User: The target is a MarR family transcriptional regulator from Gordonia.

Target sequence: MTPSADDAAVPDLTKVEDLLQDLMTLRRTPRYRQLLVEGTGLDGRVTTMRVLRTVDVLARSGMSPSVGDLAQRLGMEHSNTSRTVDSVVDQGLLDKRKSTTDGRRFELTLTPRGERAIRELDDRRAKIHAEMTKGWRPDEVATLVELLEKLSSAYADLQRSSSSS

Starting binder sequence: MTEERKQEIIDRAVEIMIALHPENKKFYKENPGWYEEMRGASSNNVDYYSKRGATDDEIVAVLLYGPL

Predicted complex (target, then binder):
Amino acid sequence: MTPSADDAAVPDLTKVEDLLQDLMTLRRTPRYRQLLVEGTGLDGRVTTMRVLRTVDVLARSGMSPSVGDLAQRLGMEHSNTSRTVDSVVDQGLLDKRKSTTDGRRFELTLTPRGERAIRELDDRRAKIHAEMTKGWRPDEVATLVELLEKLSSAYADLQRSSSSS
Amino acid sequence: MTEERKQEIIDRAVEIMIALHPENKKFYKENPGWYEEMRGASSNNVDYYSKRGATDDEIVAVLLYGPL
């Protein structure tokens, strides 16, 4: 089957962008959030999960995350974030310590129990991913990854490109 | 911002989310603790972004696509 000249000139990314927005909202639904914690020590404690996950992500990016960094990432006022963090500390999952360079800054680290909770969440996520792609051909998953990487690179290139050519 | 306007913003976001993913209407009915947690997190986001100049529409977008 040979495509006609009318069919092939420019890819239509509108459908892809619509699907990405749908996936963003789907991942925020309460049912999806419940799936993320089911069977872990954080079942029923999604706010605790969000705090731990955010601390973990920021720490892996090379930060010493503070209560203020969490507040900004979570979109919460500093006082509410501080109370939420204190609850997670009381659960034994997080340590909070004053910064040695700024006495008004509190820095956050996962406890060994908090690290175990993150590993349980990672294992749960892996099980969800396996279930989501159950019945897919292995080449379908590989192709999806390739195309998403290419799309990501194309967006990044657009931000760097000049309009001249 | 008044408490009434805040609740209206959250209601708008919930209505849109349910329209996009209808199974979550039943989920919230069957799991009121999850509904309460979602509204509490949403309220924190509304307070945060409204104080930083976000419009109601921008805050609804945050509730759908950004932090919670």

Advisor: All structures and outcomes discussed here come from computation, not from measurement.

User: The first candidate is Glu37 to Tyr, replacing a binder residue that hydrogen-bonds to target Thr47. Is it predicted to outperform the starting binder?

Advisor: No, it underperforms badly in the prediction. No reliable complex emerges, perhaps because a bulky, uncharged ring suits this arginine-rich patch poorly.

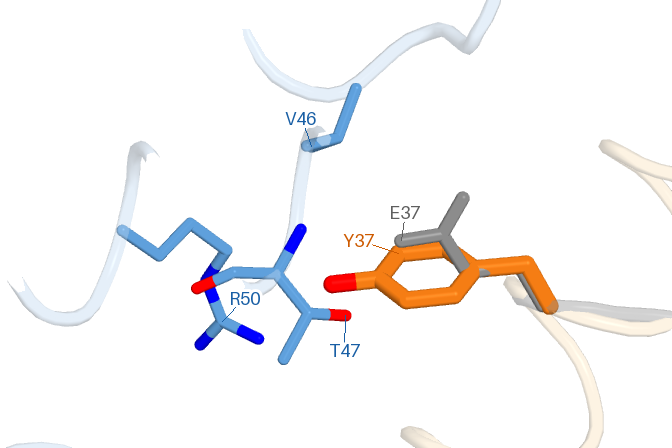
Glu37 to Tyr, overlaid on the parent's pose, with the old side chain gray, the new one orange and target Val46, Thr47 and Arg50 blue. Throughout, dashed lines are the polar contacts of just the one model drawn; a bond that most other predictions lack is treated as absent in the text.

User: Do Glu37 to Asp, Arg52 to Trp and Leu64 to Phe together improve predicted binding? The old residues bond to target Thr47, Glu77 and Arg28, respectively.

Advisor: No, they make it far worse, and the binder's placement becomes uncertain. Losing Arg52's salt bridge may contribute, but the mutations cannot be judged separately.

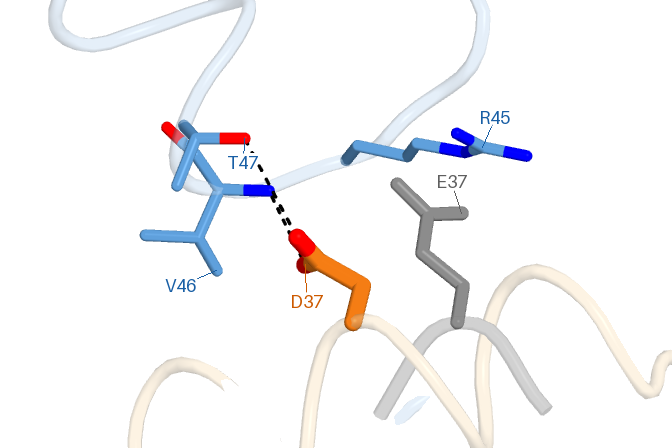
Glu37 to Asp, with target Arg45, Val46 and Thr47.

User: Gly40, in the binder's third helix, has no stable target contact. What happens with Gly40 to Glu?

Advisor: Predicted binding improves, making this the parent sequence. Glu40 only grazes target Arg45, but binder Glu37 gains a salt bridge to target Arg33 and contacts with Arg45 and Val46, although some contacts elsewhere lapse. Glutamate may complement the nearby positive charge and steady the helix better than glycine.

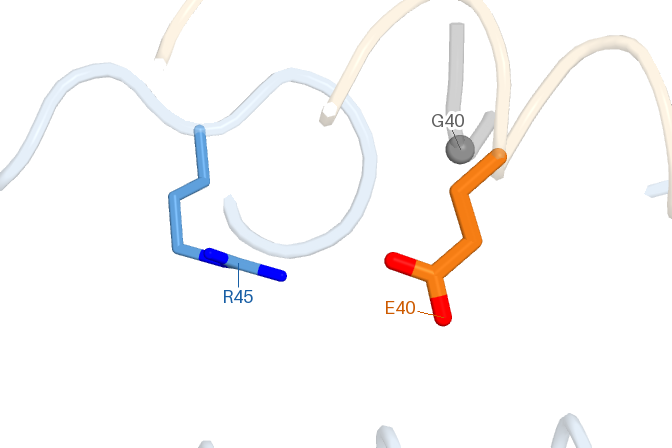
Gly40 to Glu, with target Arg45.

User: What's the likely effect of Glu23 to Ala, in the second helix, where the glutamate has no lasting hold on the target?

Advisor: Likely a loss in binding. Alanine makes no steady contact either, while binder His21 loses its bond to the backbone of target Leu26 and binder Leu63 regains one to Arg28. The acid may have helped through longer-range attraction to target Arg31.

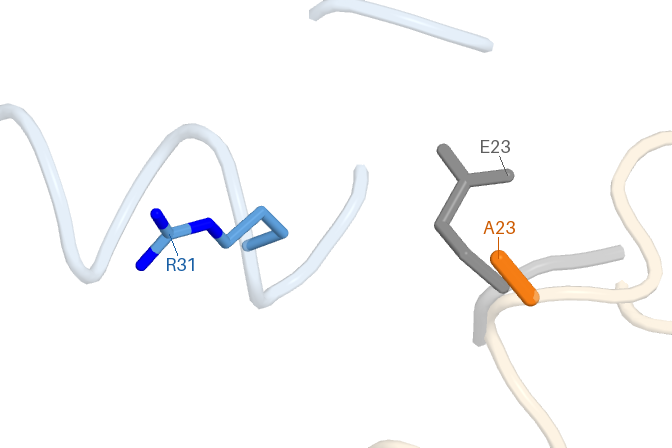
Glu23 to Ala, with target Arg31.

User: Binder Phe27 rests against target Pro30, Arg31 and Gln34, Arg52 pairs with Glu77, and Leu64's backbone bonds to Arg28. Would you expect Phe27 to Leu, Arg52 to His and Leu64 to Phe to loosen the hold?

Advisor: Yes, the predicted hold loosens greatly, with no dependable docking. Giving up both aromatic packing and a charge pair is a plausible cause.

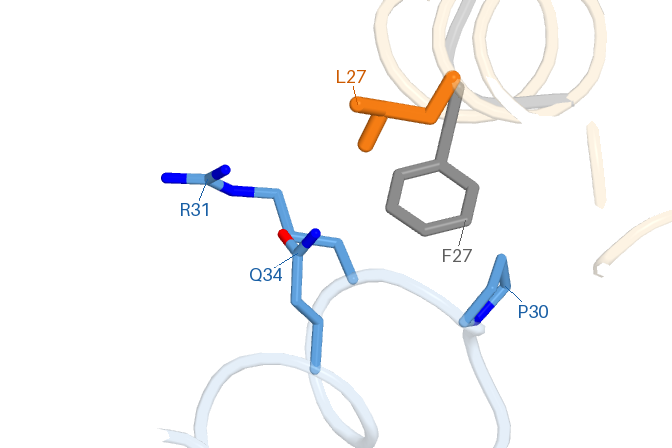
Phe27 to Leu, overlaid on the parent's pose, with target Pro30, Arg31 and Gln34.

User: Is Tyr65 to Asp a predicted upgrade or downgrade? This fourth-helix tyrosine lies against target Gln21, Met24 and Thr25, hydrogen-bonding to Gln21 and, through its backbone, to Arg28.

Advisor: A large predicted downgrade. Asp65 merely brushes Arg28, and binder Met17 and Leu20 lose touch with Thr25. A small, charged side chain probably cannot cover this partly nonpolar surface as the ring does.

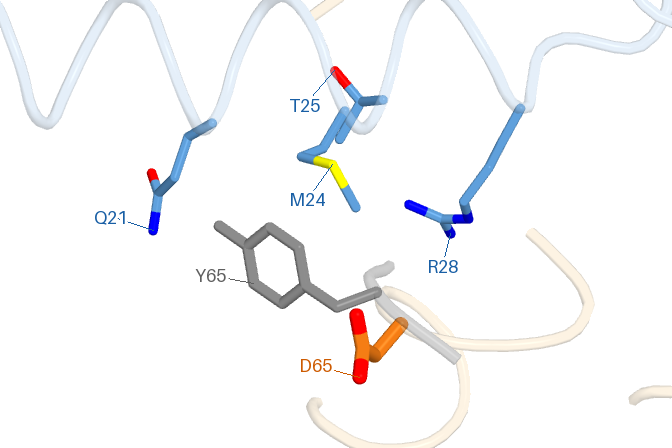
Tyr65 to Asp, with target Gln21, Met24, Thr25 and Arg28.

User: Would Phe27 to Leu, Glu37 to Arg and Asp47 to Trp outperform the parent sequence? Phe27 covers the target's Pro30 patch, Glu37 engages Arg33, Arg45, Val46 and Thr47, and Asp47 skims Glu77.

Advisor: No, the candidate is predicted to fall far short, without a credible binding arrangement. Arginine at 37 would face the target's own arginines, though the other mutations may also hurt.

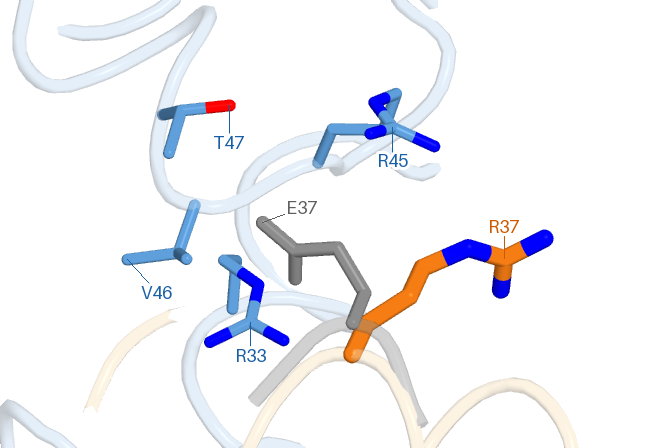
Glu37 to Arg, overlaid on the parent's pose, with target Arg33, Arg45, Val46 and Thr47.

User: Does Glu23 to Asp improve predicted binding, given that Glu23 has no steady target partner?

Advisor: No, it's roughly neutral, so the parent sequence stays. Asp23 makes glancing contact with target Arg31. Alongside the alanine result, this suggests charge matters more here than length.

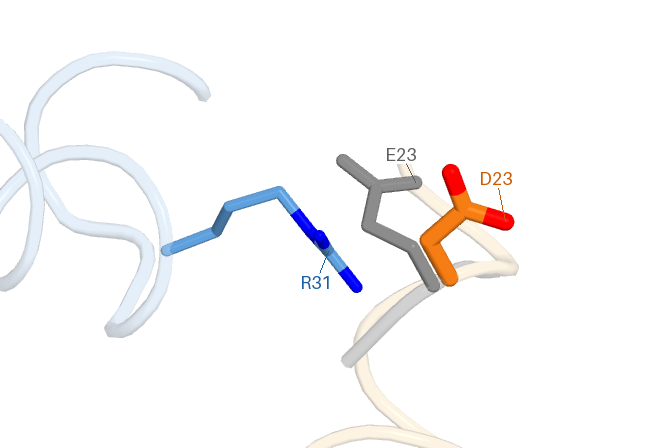
Glu23 to Asp, with target Arg31.

User: What happens with Met17 to Asn, Asn44 to Thr and Asn45 to Asp? Binder Met17 touches target Thr25 and Thr29, Asn44 meets Met76 and bonds to Asn80, and Asn45 bonds to the backbone of Leu74 and Gly75.

Advisor: Predicted binding deteriorates sharply, and the pose is unresolved. Aspartate cannot donate hydrogen bonds to backbone carbonyls as asparagine can, which is one possible reason among several.

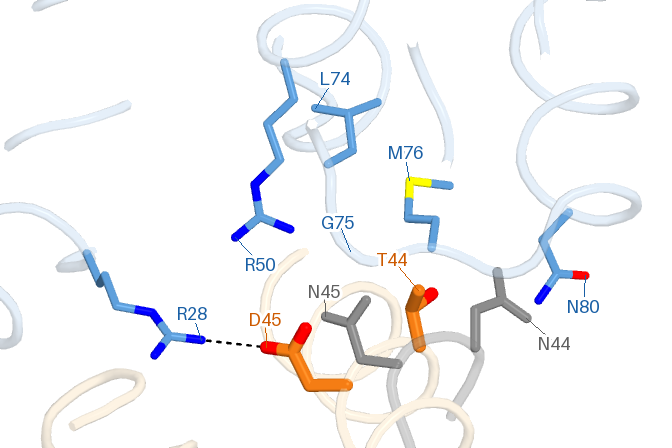
Asn45 to Asp and Asn44 to Thr, with target Arg28, Arg50, Leu74, Gly75, Met76 and Asn80.

User: What's the likely effect of Leu20 to Met, Tyr49 to Lys and Leu63 to Tyr? The old residues touch target Thr25, Gly75 and, faintly, Arg28, respectively.

Advisor: Likely a large loss in binding, with no trustworthy complex to inspect. Removing the ring over Gly75 or crowding the binder's own helices could be responsible.

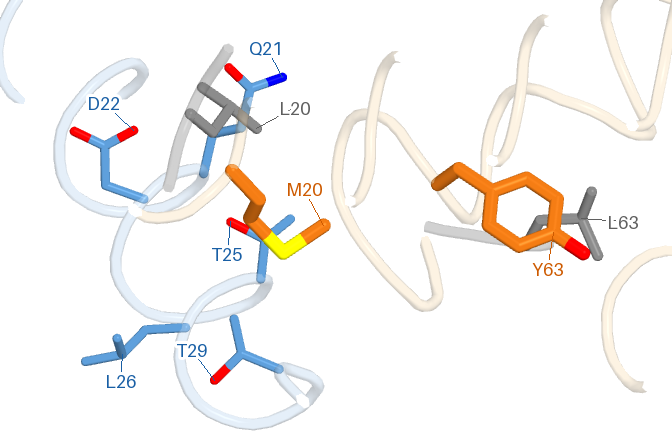
Leu20 to Met and Leu63 to Tyr, overlaid on the parent's pose, with target Gln21, Asp22, Thr25, Leu26 and Thr29.

User: Binder Trp34 nestles against target Pro30, Arg33 and Gln34. Would you expect Trp34 to Tyr to loosen the hold?

Advisor: Yes, the predicted hold is much looser. Tyrosine touches target Gln34 and Val46 but misses Pro30 and Arg33. Salt bridges from binder Glu37 to Arg33 and binder Lys51 to Glu77 also disappear. Tryptophan's broader ring probably fills this site better and helps seat the helix.

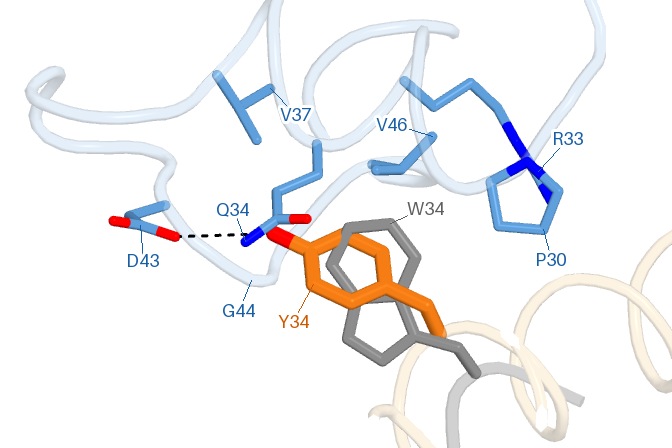
Trp34 to Tyr, with target Pro30, Arg33, Gln34, Val37 and Val46.

User: Are Tyr49 to Arg, Leu64 to Gly and Tyr65 to Trp together a predicted upgrade or downgrade? Tyr49 covers target Gly75, Leu64's backbone bonds to Arg28, and Tyr65 spans Gln21, Met24 and Thr25.

Advisor: A steep predicted downgrade, with no settled pose. Glycine could weaken the fourth helix and tryptophan could crowd it, but neither is tested alone.

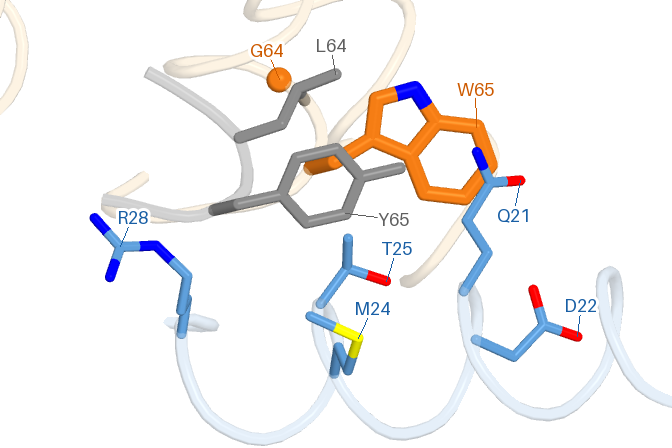
Tyr65 to Trp and Leu64 to Gly, overlaid on the parent's pose, with target Gln21, Met24, Thr25 and Arg28.

User: Would Tyr28 to Asn, Arg52 to Ile and Leu63 to Phe outperform the parent sequence? Binder Tyr28 leans on target Pro30, Arg52 pairs with Glu77, and Leu63 grazes Arg28.

Advisor: No, predicted performance is far lower and the docking is unreliable. The simultaneous loss of ring-on-proline packing and a salt bridge may explain it.

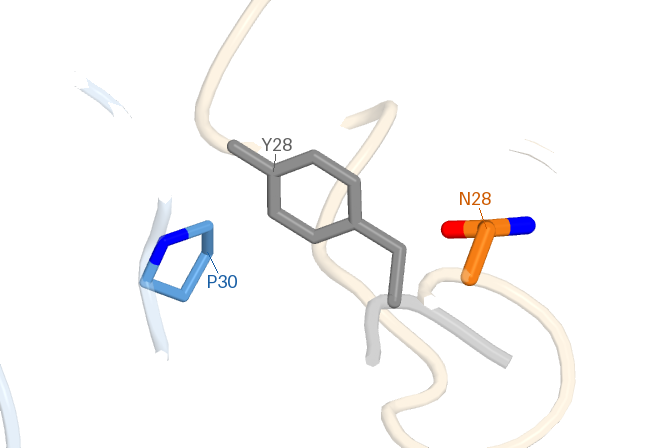
Tyr28 to Asn, with target Pro30.

User: Does Glu37 to Asp alone improve predicted binding? Glu37 pairs with target Arg33, touches Arg45 and Val46, and bonds to the backbone of Val46 and Thr47.

Advisor: Yes, and this becomes the parent sequence. Asp37 retains the Arg45 contact and the Val46 backbone bond. Binder Ala41 now meets Val46, and binder Asn45 bonds to target Arg50. The shorter acid may let the helix sit closer. Its earlier appearance came with other mutations and without Glu40, so that result says little about aspartate itself.

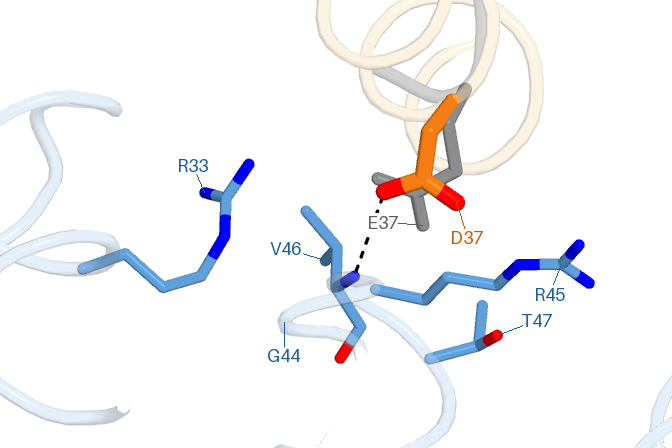
Glu37 to Asp, with target Arg33, Gly44, Arg45, Val46 and Thr47.

User: What happens with Asn24 to Glu, Leu64 to Glu and Tyr65 to Phe? Asn24 touches target Thr29 and Pro30, Leu64's backbone bonds to Arg28, and Tyr65 lies on Met24 and Thr25 while bonding to Gln21.

Advisor: Predicted binding deteriorates severely, leaving no convincing complex. The new charges may be awkward to bury, and phenylalanine lacks tyrosine's hydroxyl, but the cause remains unclear.

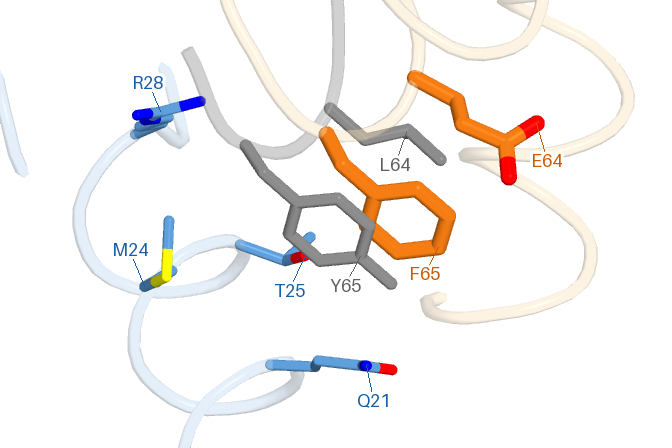
Tyr65 to Phe and Leu64 to Glu, with target Gln21, Met24, Thr25 and Arg28.

User: What's the likely effect of Leu20 to Lys, Glu23 to Asp and Gly66 to Ala? First-helix Leu20 touches target Thr25, Glu23 has no steady partner, and Gly66, in the tail, skims Arg28.

Advisor: Likely a gain in binding, and all three mutations enter the parent sequence. Lys20 keeps the Thr25 contact and forms a salt bridge with target Asp22. Ala66's backbone bonds to Arg28, while Asp23 still has no steady partner. Binder His21 and Asn24 gain bonds to the target's backbone, though some other contacts fade. The new charge pair may help, but this candidate cannot apportion credit.

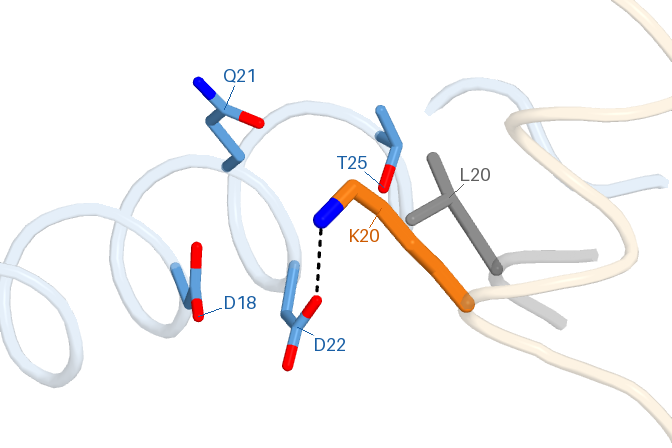
Leu20 to Lys, with target Asp18, Gln21, Asp22 and Thr25.

User: Would you expect Lys20 to Leu to loosen the hold? The lysine pairs with target Asp22 and touches Thr25.

Advisor: Yes, the predicted hold loosens. Leucine lies against target Gln21 and Thr25 but cannot pair with Asp22. This reversal isolates position 20 and suggests that lysine's charge contributes to the preceding gain.

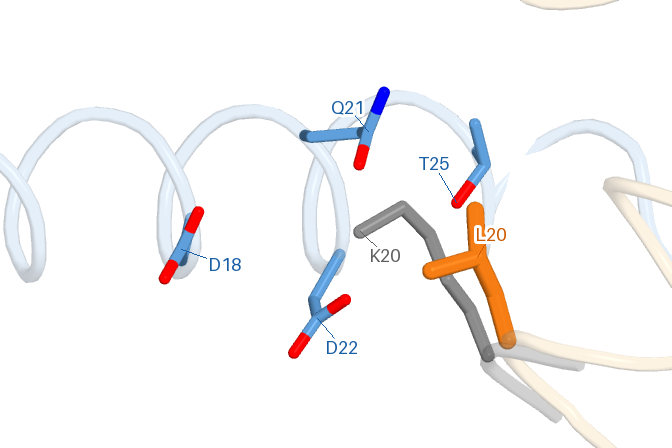
Lys20 to Leu, with target Asp18, Gln21, Asp22 and Thr25.

User: Are Asp23 to Gly, Leu63 to Val and Leu64 to Phe a predicted upgrade or downgrade? Asp23 has no steady contact, Leu63's backbone bonds to target Arg28, and Leu64 touches Thr25.

Advisor: A major predicted downgrade, with the binder's position in doubt. Glycine and valine both favor helices less than the residues they replace. Every candidate carrying Phe64 fares poorly, but always alongside other mutations.

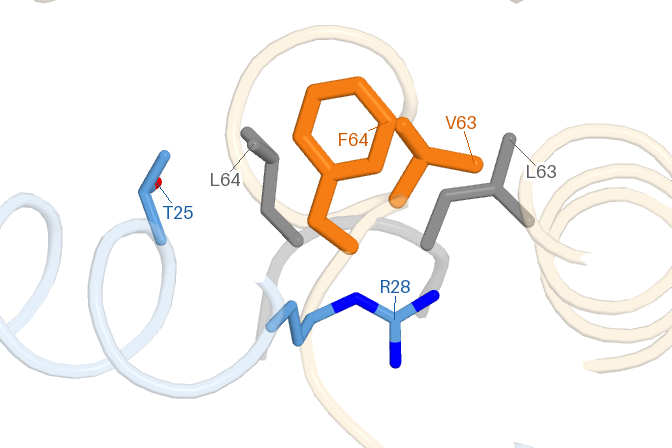
Leu64 to Phe and Leu63 to Val, with target Thr25 and Arg28.

User: Would Tyr65 to Asn outperform the parent sequence, whose tyrosine covers target Met24 and Thr25?

Advisor: No, it is predicted to underperform. Asn65 bonds to target Arg28 through its backbone but gives up the ring's packing, and binder Asp37 loses a salt bridge to Arg33. As with aspartate here, a small polar residue seems unable to replace the aromatic surface.

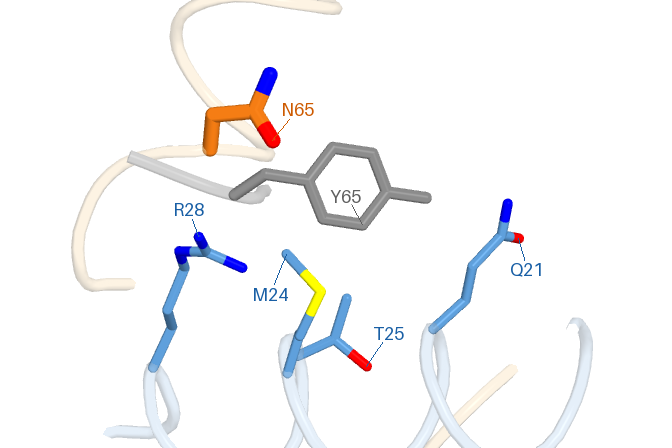
Tyr65 to Asn, with target Gln21, Met24, Thr25 and Arg28.

User: Which design comes out best overall?

Advisor: It carries Leu20 to Lys, Glu23 to Asp, Glu37 to Asp, Gly40 to Glu and Gly66 to Ala. It is predicted to bind far better than the starting binder, with a confidently modelled interface.

Final binder sequence: MTEERKQEIIDRAVEIMIAKHPDNKKFYKENPGWYEDMREASSNNVDYYSKRGATDDEIVAVLLYAPL

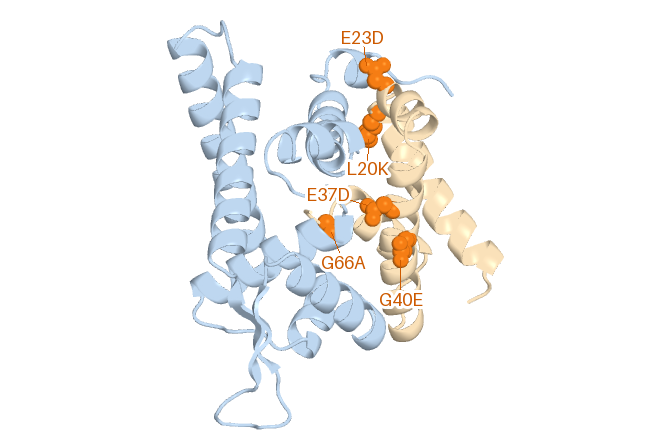
The whole final complex, with the target pale blue, the binder pale orange and side chains that differ from the start as orange spheres.

User: What does this target want from a binder?

Advisor: The predictions favor charges matched to each patch: Lys20 opposite target Asp22, and Asp37 and Glu40 among target Arg33 and Arg45. An acid at binder position 23 also seems useful. They favor large rings too, with Trp34 against target Pro30, Arg33 and Gln34, and Tyr65 over Met24 and Thr25.

Other contacts are modelled but not tested individually. Binder His21 and Asn24 supply hydrogen bonds along the target's Asp22 to Arg31 stretch, and Phe27 and Tyr28 flank Pro30. Binder Asn44 and Asn45 bond to target Asn80 and the Leu74 and Gly75 backbone, Tyr48 and Tyr49 cover Gly75, and Lys51 and Arg52 pair with Glu77. The binder's backbone at 63 and 66 holds target Arg28.

The predictions disfavor tyrosine at binder positions 34 and 37, small polar residues at 65, and removing the charge at 20 or 23. Combinations that disturb several established contacts at once also fare poorly.